# Mutating a minibinder against archaeal SRP19

The target is an archaeal signal recognition particle 19 kDa protein (SRP19), and the binder is a helical minibinder of 91 residues. The site spans strands, loops and helices, mixing hydrophobic and charged side chains.

Target sequence: MKQPGKRVIWPANLDSTKSREEGRKLAKGLAVQAPRLEEINEAATRLSLEAEVAAGKSRPRSWWEKGGYVILPKNDARTTMLRSLASEIKKIRAAKSSQEKTRK

Starting binder: HHLSPEEREIRRLARRYARIVRLMVEDDDPSGLRNFARFMRAEIKADPRSYLRILRLLYRSIKGDPNPDPDVMRMLRELIREAEEAVRAQQ

Predicted structure:
């Protein structure tokens, strides 16, 4: 009958380098250092969440740029969603670190 | 005849920003609105003329709602003032 509403997620919400005043909504130990929009999008995909990623006009493709936001379905409480995203990003980073040669 | 591609993009962005502002109000997310203001300030710095236009359209859209959130209206007036100052500084 009804679909869940939508929620705006900012990278600062799960960013361990940001203060709560700056928008962090997770304890630092649960958060991730400087998450990128691309990582949040990949994490959402792994969690089977339909994400809408958006950036500002001056940064139309923002894989490597700061700023922007993600819109996700409100399937869970905000803290639960953020914790799941942060956990998935940590897994993504661990997997990439194991596969990369570091000669660059 | 036609709106320019730039004009269409400005209107599209204003509509998208209106949507996310409304989502954050509905989700009772005042810290999200602060993040939106920070995001807008970074965009104003990068392109003050475009963002002044975008913010004026966004303001008109939100003002037209049946009961506009007064904190949002205050935030948007402040951002418009900042964009106007940034445009002046470009000379």

All structures and binding outcomes here are computed, not measured. Each candidate is built on, and compared with, the best design so far: the incumbent.

## Arginine in place of Asp27

This mutation sharply lowers predicted affinity. In binder helix 1, Asp27 forms salt bridges with target Arg7, Lys74 and Arg78. Arginine yields no reliable pose, plausibly because those positive charges repel it.

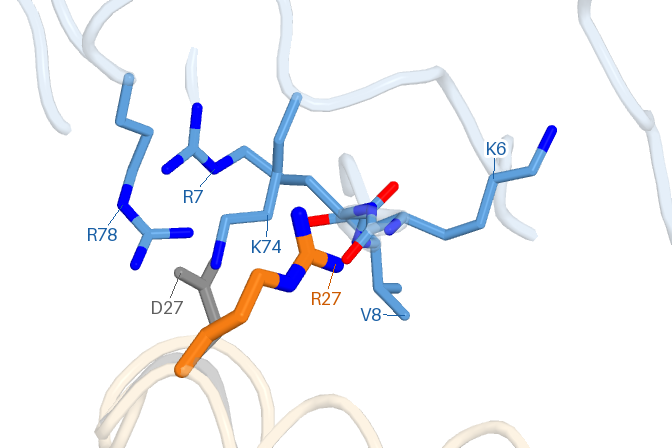
Arginine (orange) in place of Asp27 (gray), overlaid on the earlier pose near target Arg7, Lys74 and Arg78 (blue). Only one of the repeated predictions is pictured each time, with dashes for its possible hydrogen bonds; only those that persist from model to model count as bonds in the text.

## Aspartate in place of Glu6

The modelled complex is likely no tighter or looser. Neither acid holds a steady target contact, and binder Asp29 loses its salt bridge to target Arg78 without evident cost.

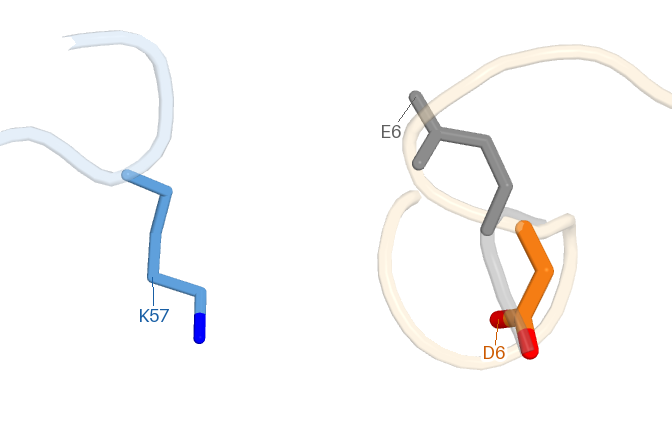
Aspartate in place of Glu6, with target Lys57.

## Lysine in place of Arg38

I read this as a non-event for predicted binding. Arg38 hydrogen-bonds to the target's Glu21 backbone and rests against Glu22, whereas lysine sits near the target's like-charged Lys18. A new contact between binder Arg16 and target Ala54 may compensate.

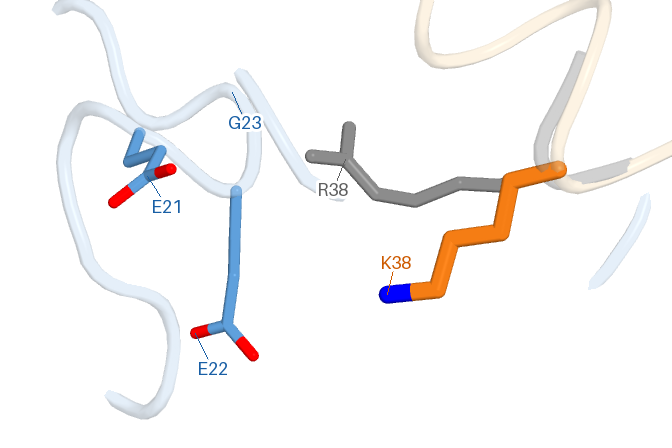
Lysine in place of Arg38, with target Glu21, Glu22 and Gly23.

## Tyrosine in place of Met24

This candidate classifies as strongly affinity-reducing in the prediction. Met24 nestles against target Val8 and Trp10, while the tyrosine variant cannot be placed with confidence. A rigid ring probably fits poorly where flexible methionine does well.

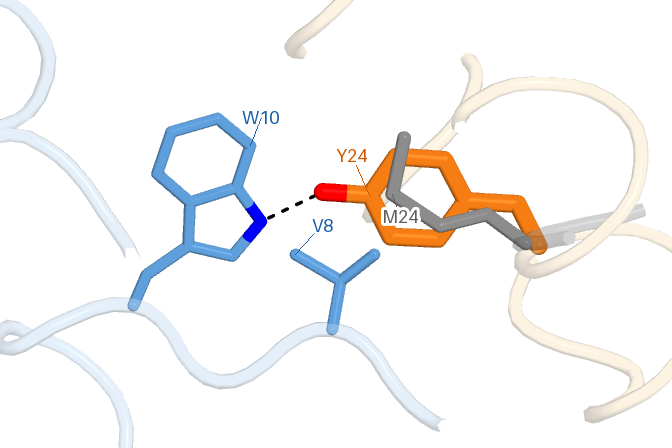
Tyrosine in place of Met24, with target Val8 and Trp10.

## Phenylalanine in place of Arg16

The variant loses much predicted affinity. Arg16 only grazes target Tyr69; phenylalanine meets Ala54, Tyr69 and Ile71. However, binder Ile20, Asp29 and Gly32 lose contacts with target Val8, Arg78 and Trp10, respectively, suggesting that the ring disturbs the wider fit.

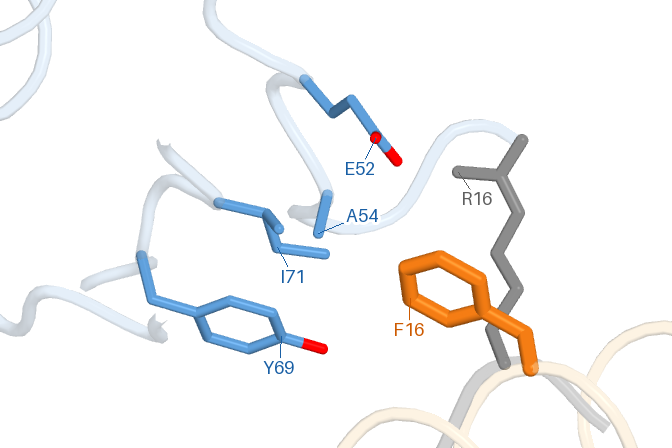
Phenylalanine in place of Arg16, with target Ala54, Tyr69 and Ile71.

## Arginine in place of Pro30

Against the incumbent, still the starting design, this raises predicted affinity and is kept. Neither residue steadily touches the target. Binder Asn35 gains a hydrogen bond to the target's Glu22 backbone, while binder Asp29 loses packing against target Arg78. Removing proline may let the start of helix 2 settle differently.

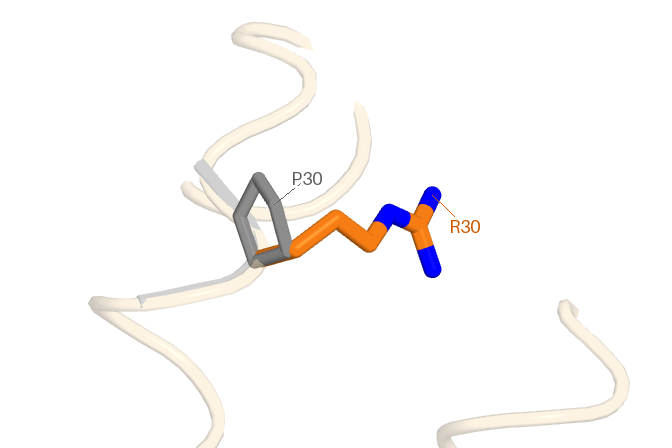
Arginine in place of Pro30, with no target residue near enough to show.

## Asparagine in place of Phe39, glutamine in place of Glu43

This complex is predicted to be far looser. Phe39 covers target Trp10, Gly56, Gly68 and Tyr69; asparagine reaches only Trp10. Glu43 hydrogen-bonds to the target backbone at Lys57 and Ser58, whereas glutamine lies against target Trp64 in a shifted pose. Either mutation could be responsible.

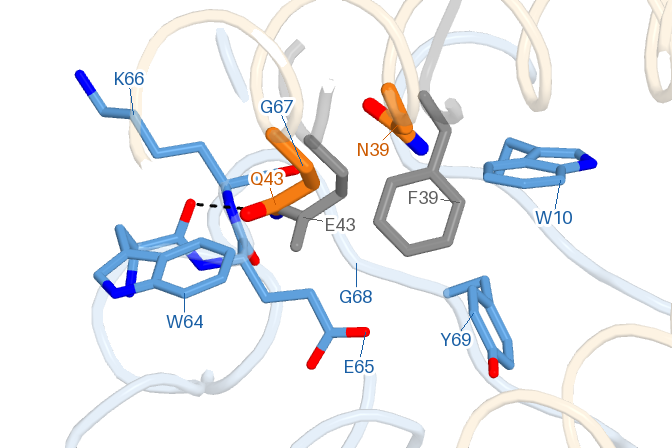
Asparagine in place of Phe39 and glutamine in place of Glu43, with target Trp10, Trp64 and Tyr69.

## Alanine in place of Ser50

As I see it, predicted binding hardly changes. Both residues touch target Lys57 from helix 3, so the hydroxyl seems dispensable. The incumbent stays.

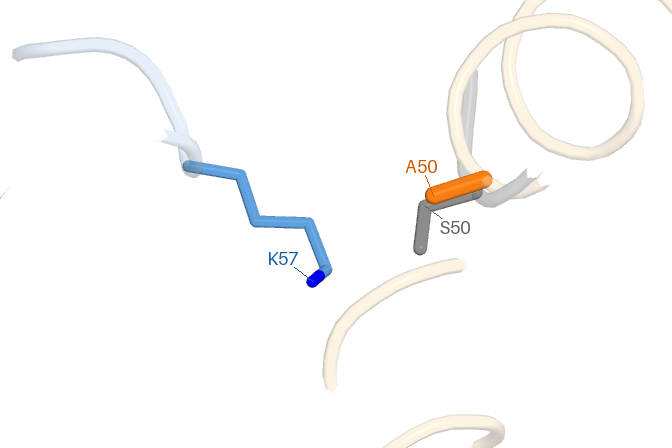
Alanine in place of Ser50, with target Lys57.

## Glycine in place of Asn35

The computed verdict is strongly affinity-reducing. Asn35 leans on target Trp10 and hydrogen-bonds to the Glu22 backbone, while glycine scarcely reaches Trp10. Lost packing is a likely cause, and glycine may also destabilize helix 2.

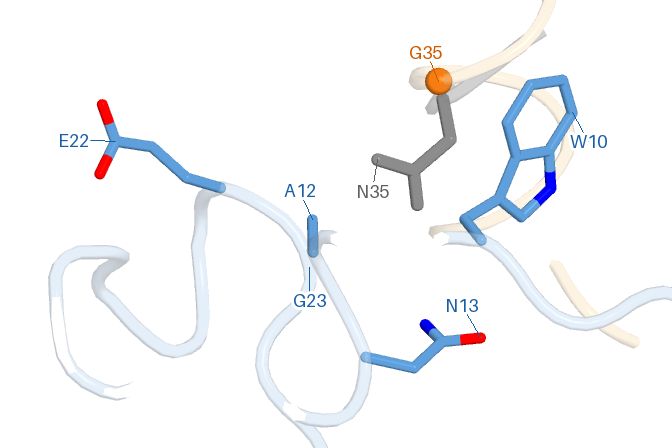
Glycine in place of Asn35, with target Trp10 and Glu22.

## Aspartate in place of Ser31, histidine in place of Glu43

This variant suffers a large loss of predicted affinity. Ser31's hydrogen bond to target Lys25 becomes a salt bridge, but histidine trades the target's Gly56–Ser58 loop for Lys66, and the pose shifts. The two effects cannot be separated here.

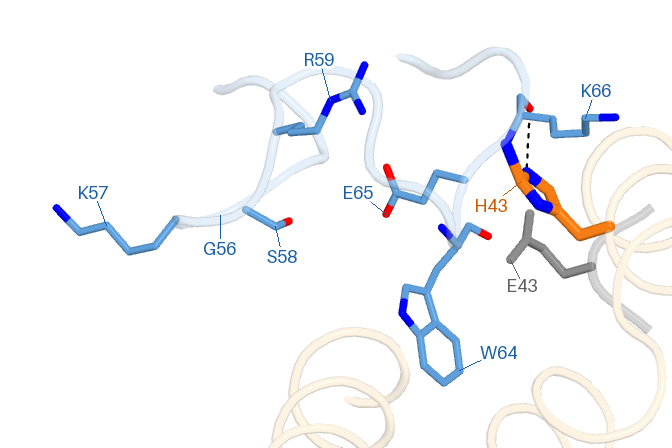
Histidine in place of Glu43, with target Gly56, Lys57, Ser58 and Lys66.

## Tryptophan in place of Asp27

Relative to the incumbent, this greatly lowers predicted affinity. Tryptophan touches target Lys74 and hydrogen-bonds to the Lys6 backbone, but the salt bridges disappear. Since arginine also fares badly, negative charge probably matters here, though both replacements are also bulkier.

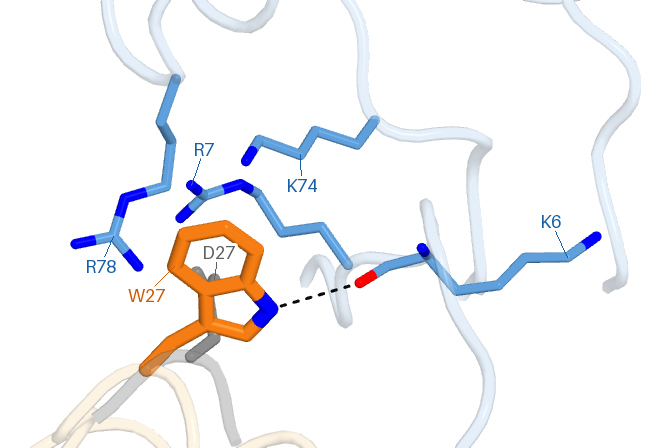
Tryptophan in place of Asp27, with target Lys6, Arg7, Lys74 and Arg78.

## Threonine in place of Ile20

The modelled complex is likely tighter, and Thr20 joins Arg30 in the incumbent. Isoleucine contacts target Val8, Trp10, Tyr69 and Ile71. Threonine retains Val8 and Tyr69 and hydrogen-bonds to the latter, which may outweigh the lost packing.

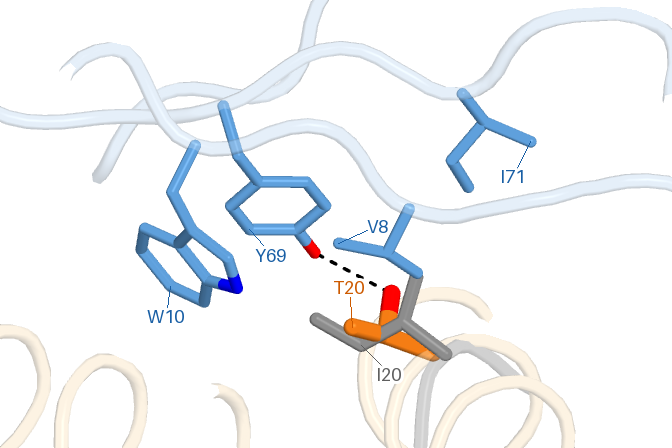
Threonine in place of Ile20, with target Val8, Trp10, Tyr69 and Ile71.

## Methionine in place of Asn35

To me, this is a wash for predicted binding, and Asn35 stays. Methionine preserves the contact with target Trp10 and adds Glu22 and Gly23. Given the glycine result, covering Trp10 may be what counts.

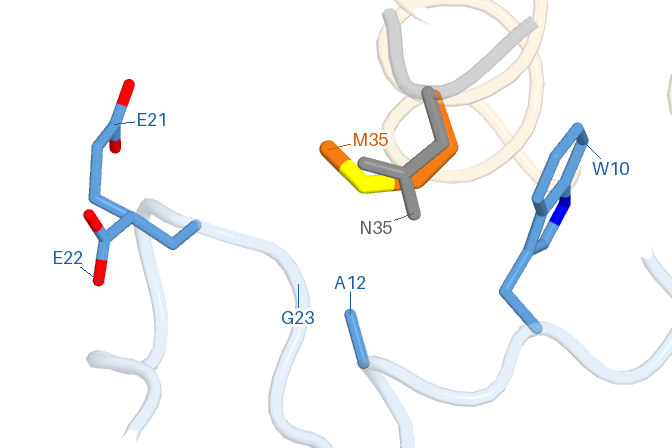
Methionine in place of Asn35, with target Trp10, Glu22 and Gly23.

## Asparagine in place of Leu23

The prediction classes this as severely affinity-reducing. Leu23 sits against target Lys6, Val8 and Ile71, and asparagine gives no dependable pose. A polar amide presumably suits this greasy patch poorly.

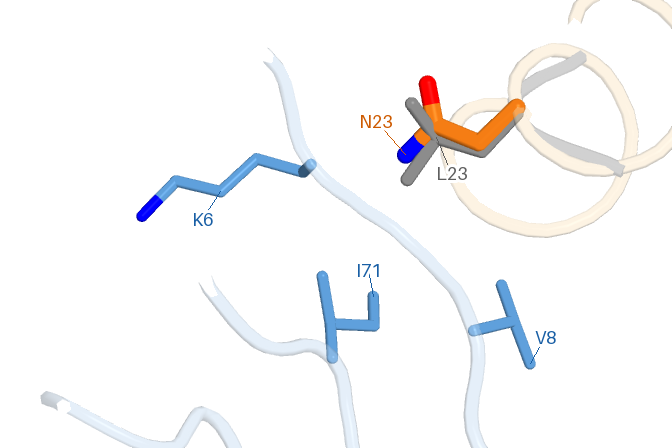
Asparagine in place of Leu23, overlaid on the earlier pose near target Lys6, Val8 and Ile71.

## Tryptophan in place of Ser50

The variant keeps its predicted affinity and is not adopted. Like serine, tryptophan touches target Lys57, although binder Leu13 loses that contact. Size seems to matter little here.

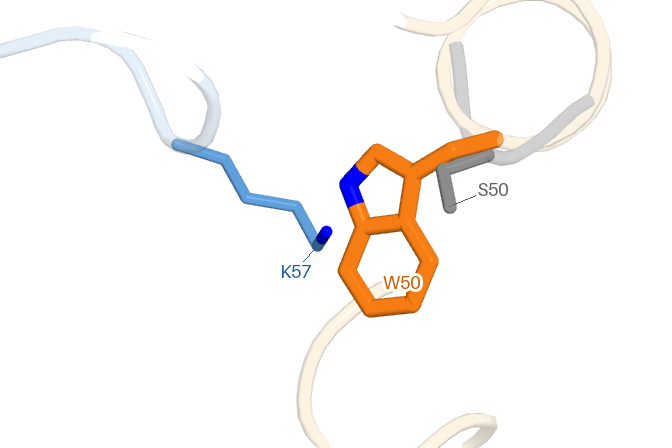
Tryptophan in place of Ser50, with target Lys57.

## Asparagine in place of Arg16, methionine in place of Asp29

Together these drop predicted affinity far below baseline, leaving no trustworthy pose. In the incumbent, Arg16 touches target Ala54, and Asp29 forms salt bridges with target Lys25 and Arg78. Losing those bridges is a plausible cause, but neither mutation is tested alone.

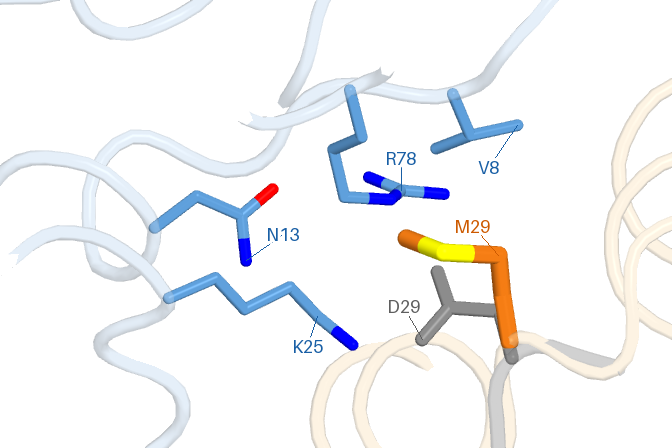
Methionine in place of Asp29, overlaid on the earlier pose near target Lys25 and Arg78.

## Lysine in place of Glu6, histidine in place of Glu43

The complex is expected to be about as tight as the incumbent's, so neither is kept. Glu6 merely brushes target Lys57, and lysine makes no lasting contact. Histidine loses the hydrogen bond to the target's Lys57 backbone but stays against Gly56, so it appears tolerable in this background.

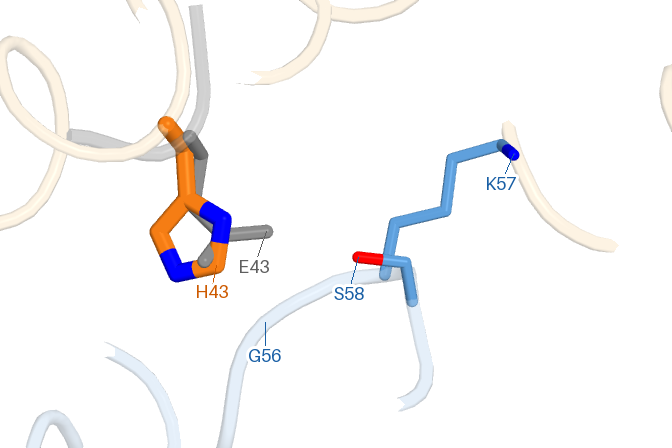
Histidine in place of Glu43, with target Gly56, Lys57 and Ser58.

## Arginine in place of Ala46, alanine in place of Leu58

I count this pair as a gain for predicted binding, and both carry forward. Ala46 skims target Ser58 and Arg59, whereas the longer arginine hydrogen-bonds to the Lys57 backbone. That target lysine also gains a salt bridge with binder Glu6 and packing from binder Ile10. Binder position 58 has no steady target contact either way but could act through the fold, so the credit belongs to the pair.

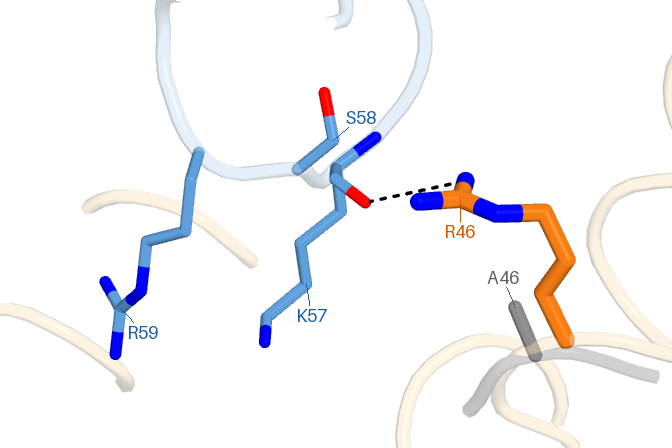
Arginine in place of Ala46, with target Lys57, Ser58 and Arg59.

## Methionine in place of Gly32

The predicted classification is affinity-reducing, so Gly32 stays. Glycine hardly meets target Trp10, while methionine presses against Trp10 and Lys25. Binder Glu6 and Ile10 lose target Lys57, and binder Tyr17 loses its hydrogen bond to the target's Ala55 backbone. The added bulk may nudge helix 1 out of position.

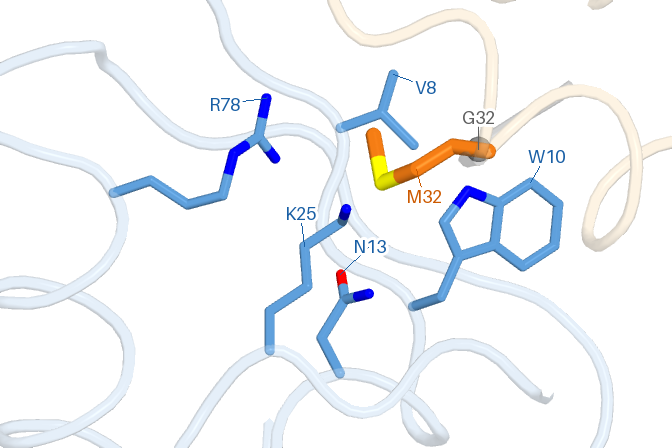
Methionine in place of Gly32, with target Trp10 and Lys25.

## The resulting design and what the target wants

The best design carries Thr20, Arg30, Arg46 and Ala58. It is predicted to bind far better than the start, with a confidently modelled interface.

Final binder: HHLSPEEREIRRLARRYARTVRLMVEDDDRSGLRNFARFMRAEIKRDPRSYLRILRLAYRSIKGDPNPDPDVMRMLRELIREAEEAVRAQQ

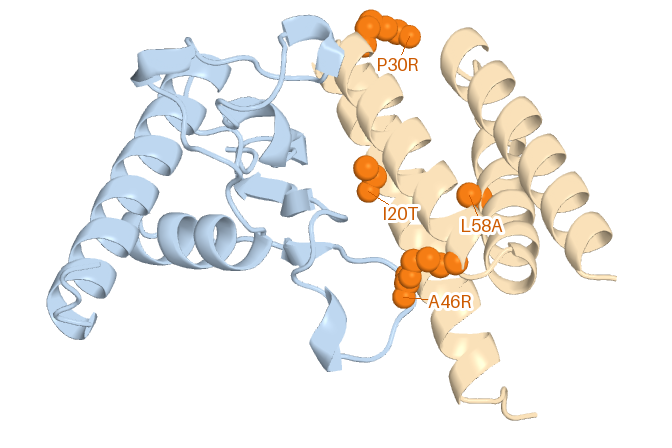
The final complex, with the target pale blue, the binder pale orange and the changed side chains as orange spheres.

The predictions favor a hydrophobic center: binder Leu23, Met24, Phe36 and Phe39 over target Val8, Trp10, Tyr69 and Ile71. The evidence is most direct for Leu23 and Met24. Alongside, binder position 20 does better with a small hydrogen-bonding threonine, and position 35 appears to need a side chain that reaches target Trp10.

Around that center, they favor acids at binder positions 27 and probably 29, facing target Arg7, Lys25, Lys74 and Arg78. They also favor binder Arg46, which reaches the target's Lys57 loop, together with binder Ala58, and binder Arg30, whose benefit seems indirect. Binder positions 6, 38 and 50 tolerate the mutations tried.

On the binder, the predictions argue against removing the charge at 27, making 23 polar, putting glycine at 35, or adding aromatic rings at 16 or 24 or bulk at 32. Extra local contacts can come at the expense of the fit elsewhere.